# Designing a minibinder for an mRNA interferase

The target is an mRNA interferase from Ignavibacteria.

Target sequence: MSSSKIYPKQCEIWKINLDPTLGSEMKKTRPVIIISNSIVNKSSLRIVVPLTGYKPDDDQWDWKIKITPDNINGLTKDSVVDALNIRSVSLDRFQQKLGVISVDKLLEIQNAVTMIIEEI

Starting binder: MTLDEQIRETDLKIDVVEARIARLAAEIELRTGRSSPKVVKQLRARYDRAQDRLAELRAERAELEALR

Co-folded model of the target and the binder:
Amino acid sequence: MSSSKIYPKQCEIWKINLDPTLGSEMKKTRPVIIISNSIVNKSSLRIVVPLTGYKPDDDQWDWKIKITPDNINGLTKDSVVDALNIRSVSLDRFQQKLGVISVDKLLEIQNAVTMIIEEI
Amino acid sequence: MTLDEQIRETDLKIDVVEARIARLAAEIELRTGRSSPKVVKQLRARYDRAQDRLAELRAERAELEALR
Repeated sequence: MSSSKIYPKQCEIWKINLDPTLGSEMKKTRPVIIISNSIVNKSSLRIVVPLTGYKPDDDQWDWKIKITPDNINGLTKDSVVDALNIRSVSLDRFQQKLGVISVDKLLEIQNAVTMIIEEI
Repeated sequence: MTLDEQIRETDLKIDVVEARIARLAAEIELRTGRSSPKVVKQLRARYDRAQDRLAELRAERAELEALR
């Protein structure tokens, strides 16, 4: 029988379940952008950056990326990525694809992640 | 760690940072006018920090050399 497996890809925006515990706790879902590459994506994990509501103060930080709703990303309001919130999540958390971001937005996020971790 | 080992480690870091600066300069040239202004601004910020880091490493190297 065909698999119900999903294959979240780089640049895709998904709603994911971020509940820290199981049981009767209120479920939290948040949109995330997948930034991990095709080699990493062969695993059961994805490297993501969560989206939150955009605030004008976010513009002062080079590692925060504004994402405005458009025809392909499926967002309903101005949102922001904070590269400091980068995390690894299991495929088990993925619920619904919302859309995709552009290559330019991926480059902005890649530069944001790089700038907060690079040095030597 | 010996003094010579510290100098060698510092020289390796200098090599890494110099290579990073060269790649960033090339990428800034390539992307200016082609990618979003945010991308170019971010690349410029990374370039400027790498230049500052190189200066720090060269100062550290000079201090170590003076002890040799």

Every structure and binding effect described here is computed, and none has been measured.

## The middle of helix 2

Q: What does Q42E do in the binder's second helix?

A: It brings a large predicted loss, and the candidate cannot be placed reliably. Q42 hydrogen-bonds to the backbone of target D62 and E108 and lies against E108, N111 and M115. Glutamate probably fails because it cannot donate those bonds and brings negative charge among acids.

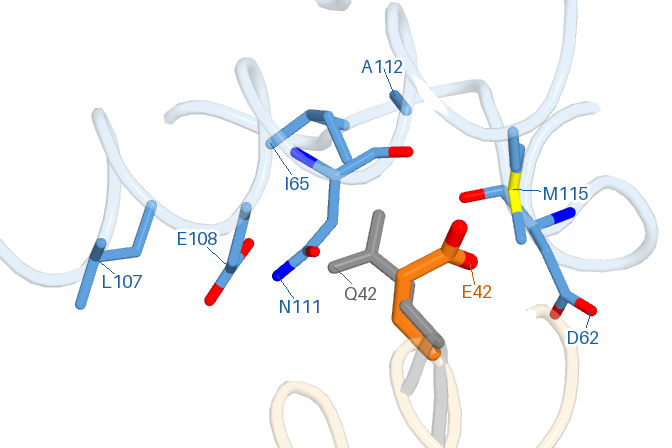
Q42E overlaid on the earlier pose near target D62, E108 and M115, with the old side chain gray, the new orange and target residues blue. Dashes in these pictures mark polar contacts in a single prediction; the text follows the consensus of the predictions, so the two can differ.

Q: What about an uncharged replacement, Q42I?

A: This candidate is predicted to bind far worse, with no dependable pose. Isoleucine adds no charge but also lacks the amide, suggesting that glutamine's hydrogen bonds matter.

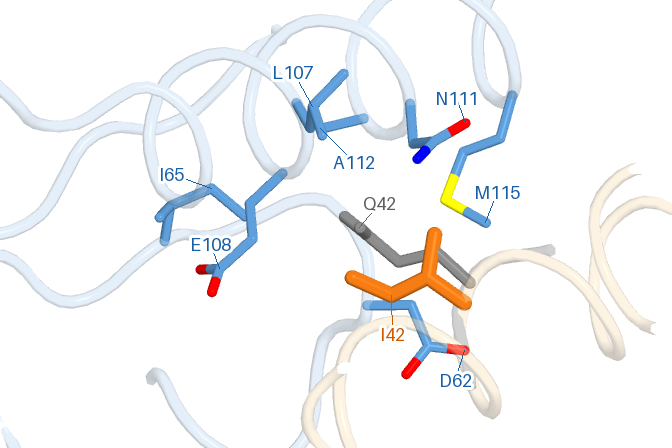
Q42I overlaid on the earlier pose near target D62, E108 and M115.

Q: How does the neighbouring change L43M fare?

A: Predicted binding is essentially unchanged. Leucine only grazes target N111, while methionine rests against it, apparently adding little. The starting design remains the template, the best design so far.

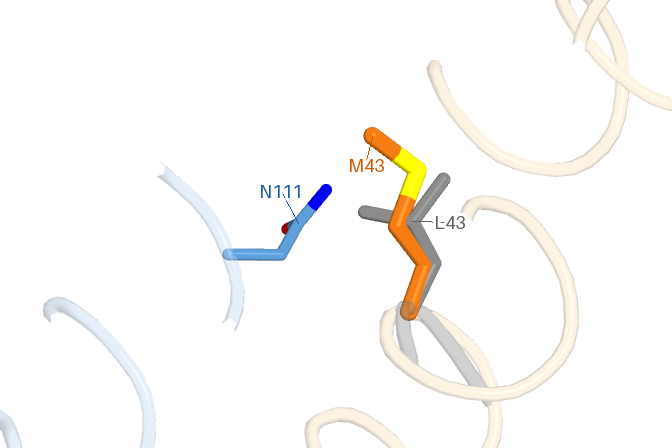
L43M beside target N111.

Q: Can lysine stand in for arginine, as in R46K?

A: The change is predicted to impair binding severely, leaving the pose uncertain. R46 hydrogen-bonds to target N111, touches T114 and M115, and forms a salt bridge with E118. Lysine keeps the charge, so arginine's reach and broad hydrogen-bonding head probably count.

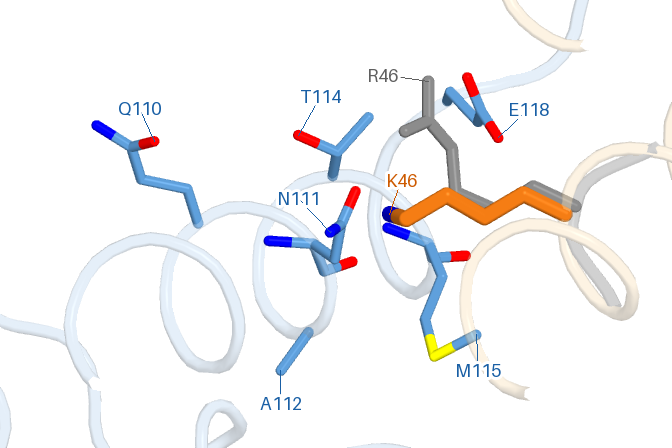
R46K overlaid on the earlier pose near target N111, M115 and E118.

## Around the target's acidic residues and C-terminus

Q: Further along helix 2, what comes of R53Q?

A: The candidate is expected to be a weaker binder and has no trustworthy placement. R53 hydrogen-bonds to the backbone of target I120, the last residue. Shorter, neutral glutamine may suit this acidic end less well.

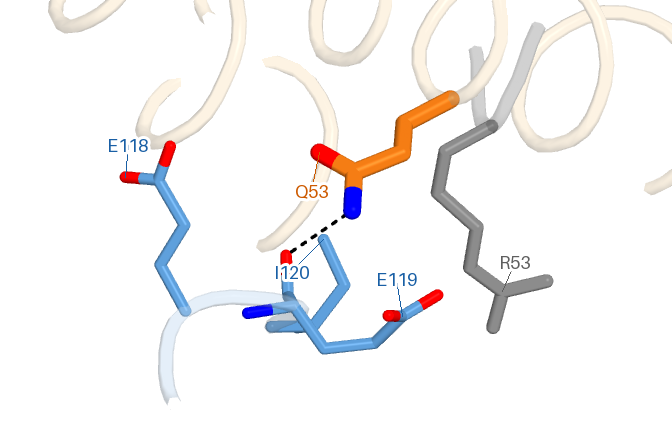
R53Q near target E118, E119 and I120.

Q: What if K38Y, K41T and R49K come together?

A: The result is a large predicted loss, without a clear pose. In the template, K38 hydrogen-bonds to the backbone of target W61 and K64, while K41 and R49 form salt bridges with target D62 and E119 respectively. Losing both lysines' charges could hurt, but no single change can be blamed.

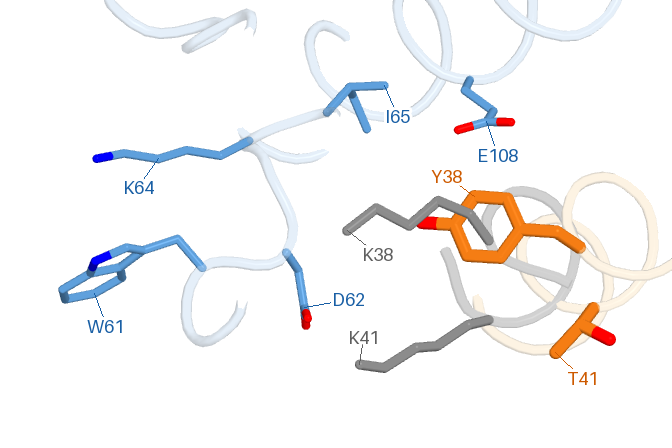
K38Y and K41T near target W61, D62 and K64.

Q: How do V39K, L43H and R46S fare as a set?

A: They are far inferior by the score, and the binder's position is unresolved. V39 normally sits against target L107 and E108, and L43 skims N111. Serine could hardly span R46's contacts from target N111 to E118, though the other changes may contribute.

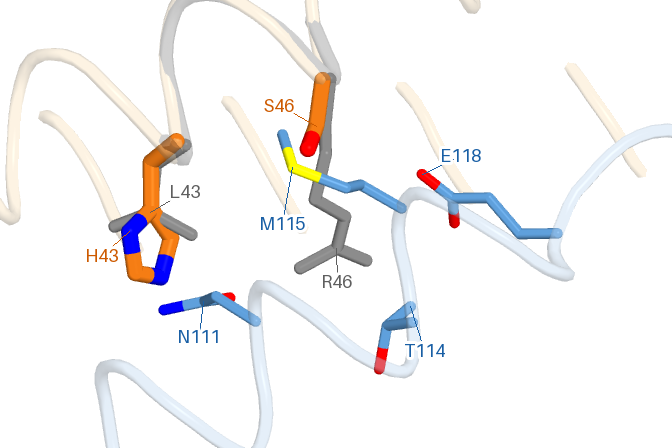
R46S and L43H overlaid on the earlier pose near target N111 and E118.

Q: And R20K in helix 1, S36D in the loop and K38R in helix 2?

A: This candidate is expected to be a much weaker binder, with no reliable complex. R20 forms a salt bridge with target E118, and S36 hydrogen-bonds to target E108. Aspartate could repel that glutamate, and the swaps between lysine and arginine alter reach, but these effects are not separated.

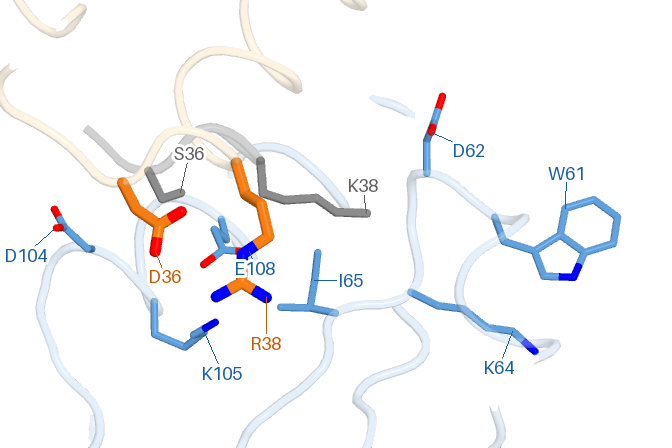
K38R and S36D near target D62, K64 and E108.

Q: What follows from K13S, R20H and R53Y?

A: Together they are predicted to bind worse, and their arrangement on the target is uncertain. K13 and R53 originally touch target I120, and R20 pairs with target E118. Removing positive charge around this acidic end is a plausible cause.

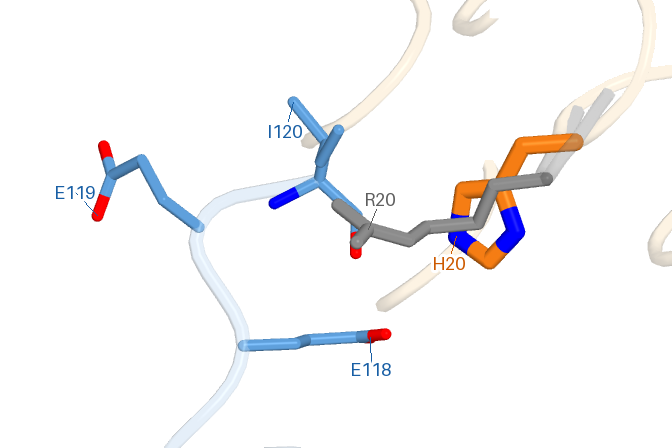
R20H near target E118, E119 and I120.

Q: What does K38S do alone?

A: It is predicted to impair binding, and no convincing pose emerges. Lysine lies along target D62 and E108 and reaches the backbone of W61 and K64. Serine presumably lacks the length and charge to do the same.

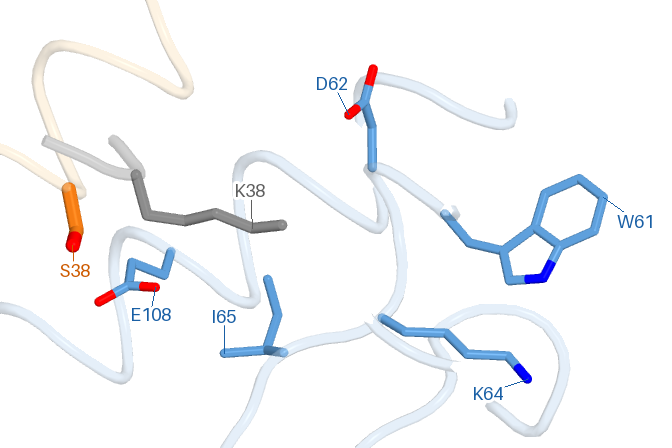
K38S near target W61, D62, K64 and E108.

Q: Does K13I in helix 1 make a difference?

A: The candidate is about level by the score, so the template stands. Both side chains lean on target I120, suggesting that carbon contact serves here and charge is dispensable.

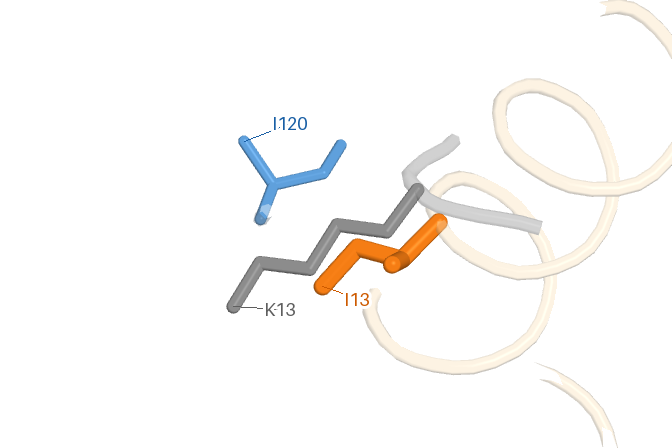
K13I beside target I120.

## The surfaces facing target L107 and I120

Q: What happens with V39Y, early in helix 2?

A: It gives a predicted gain and enters the template. Tyrosine keeps valine's contacts with target L107 and E108 and extends to N111, to which its backbone also hydrogen-bonds. The larger ring probably covers more of the target's helix.

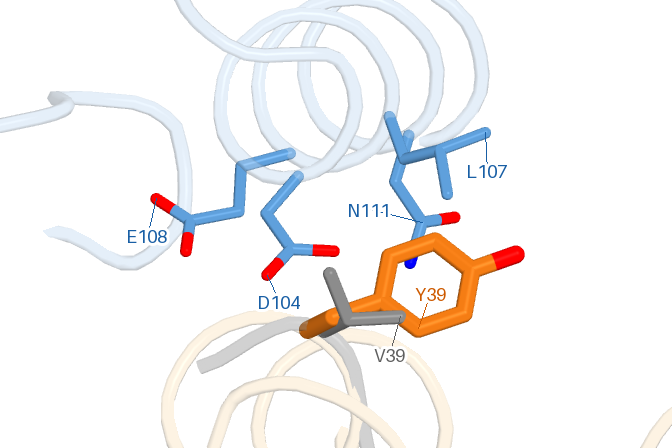
V39Y beside target L107, E108 and N111.

Q: On that template, what of K38N, Y39L and R49W?

A: The set is inferior by the score. N38 hydrogen-bonds to target E108 but loses lysine's bonds to W61 and K64. L39 touches the same residues as tyrosine, without the backbone bond. W49 trades the salt bridge with target E119 for contact with W63 and M115. Elsewhere, R20 gains a bond to the target E119 backbone, and R46 lies less closely against target E118. The new contacts apparently fail to repay the lost ones.

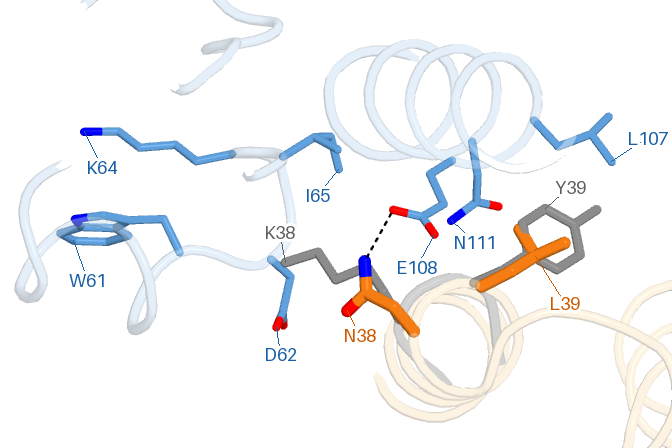
K38N and Y39L near target W61, K64, E108 and N111.

Q: Back in helix 1, what does V17I do?

A: It is predicted to improve binding and is carried forward. Valine scarcely reaches target I120, whereas isoleucine, one carbon larger, settles against it, plausibly improving the hydrophobic fit. Binder R20 also gains a hydrogen bond to the target E119 backbone.

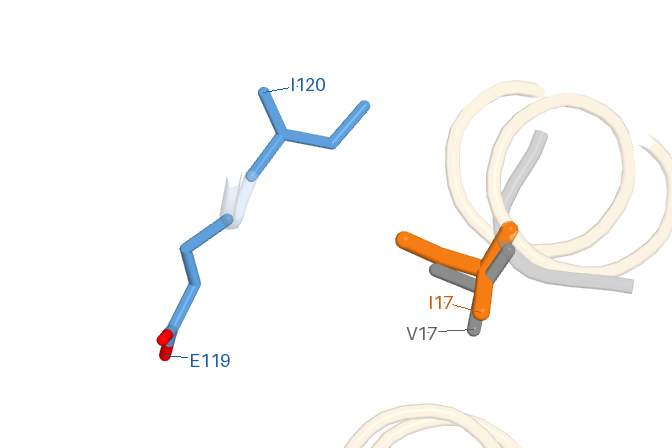
V17I beside target E119 and I120.

Q: How does T10Y, earlier in that helix, compare?

A: Predicted binding holds about steady, and the change is not kept. Neither threonine nor tyrosine makes lasting contact with the target.

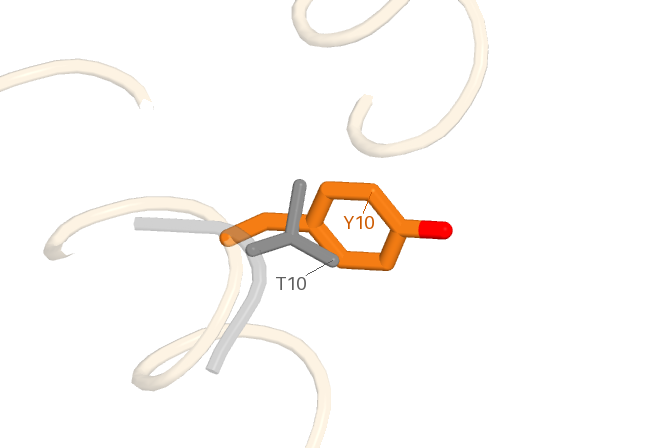
T10Y, with no target residue close enough to draw.

Q: What if Y39V restores the original valine?

A: The candidate is predicted to bind worse. Valine retains target L107 and E108 but loses N111, while binder R31 newly touches target L107. This supports the inference that tyrosine's wider coverage helps.

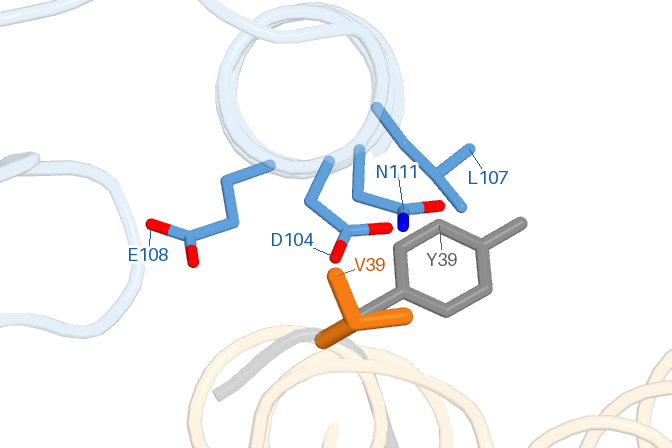
Y39V beside target L107, E108 and N111.

Q: What is the effect of R53L in helix 2?

A: A large predicted loss follows. Leucine still touches target E119, as arginine does in this template, but cannot hydrogen-bond to I120. Binder V16 also loses target I120, R20 loses its bond to the target E118 backbone, and R46 lies less closely against E118. R53 therefore seems to steady the target's whole tail.

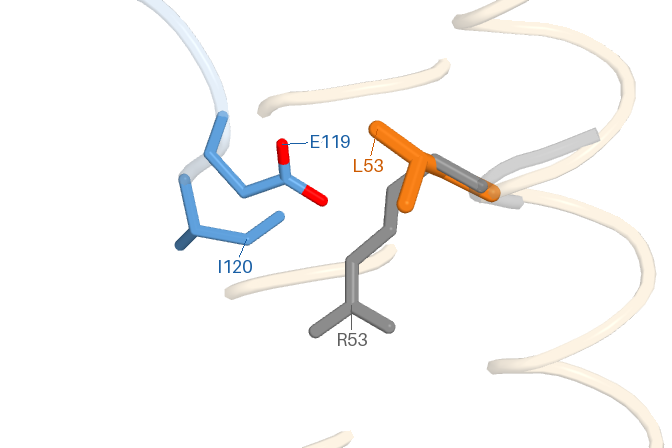
R53L beside target E119 and I120.

## The rest of helix 1

Q: What do T10Y, L12R and R31M do together?

A: The candidate is superior by the score and becomes the template. None of these positions contacts the target steadily, before or after, so contacts do not explain the gain. T10Y alone was neutral, which points to the other changes or to the combination.

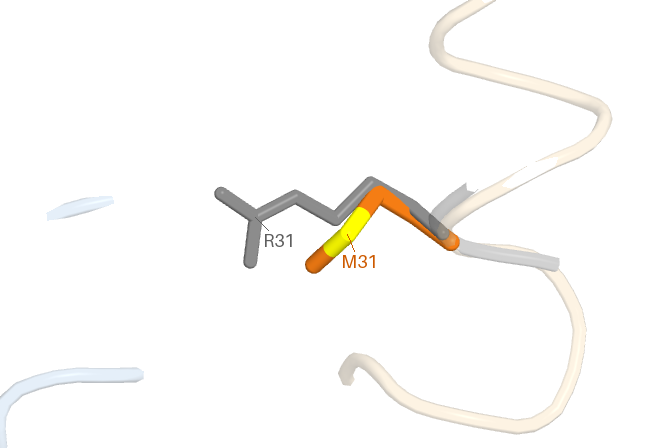
R31M, with no target residue close enough to draw.

## What this target asks of a binder

That last candidate is the best overall. It carries T10Y, L12R, V17I, R31M and V39Y and is predicted to bind far better than the start, in a confidently modelled complex.

Final binder: MTLDEQIREYDRKIDVIEARIARLAAEIELMTGRSSPKYVKQLRARYDRAQDRLAELRAERAELEALR

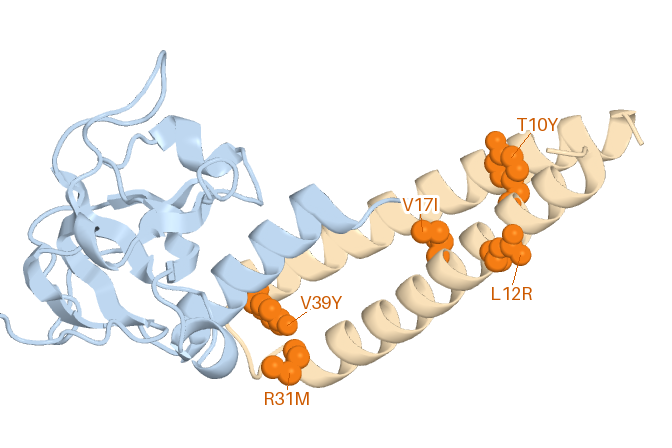
The final complex, with the target pale blue, the binder pale orange and side chains that differ from the start as orange spheres.

The predictions favor long hydrogen-bond donors along binder helix 2: lysine at 38 for the target's W61–K64 backbone, glutamine at 42 for D62 and E108, arginine at 46 for N111 and E118, and arginine at 53 for the terminal I120. Binder R20, S36, K41 and R49 also meet target acids, though they are changed only in groups, so their individual worth is uncertain.

Around this polar core, the predictions favor tyrosine at binder position 39, covering target L107 to N111, and isoleucine at 17, against target I120. Binder positions 13 and 43 tolerate the hydrophobic replacements tried. The predictions argue against an acidic or hydrophobic residue at 42, against shortening or neutralizing 38 and 53, and against treating lysine as equal to arginine at 46.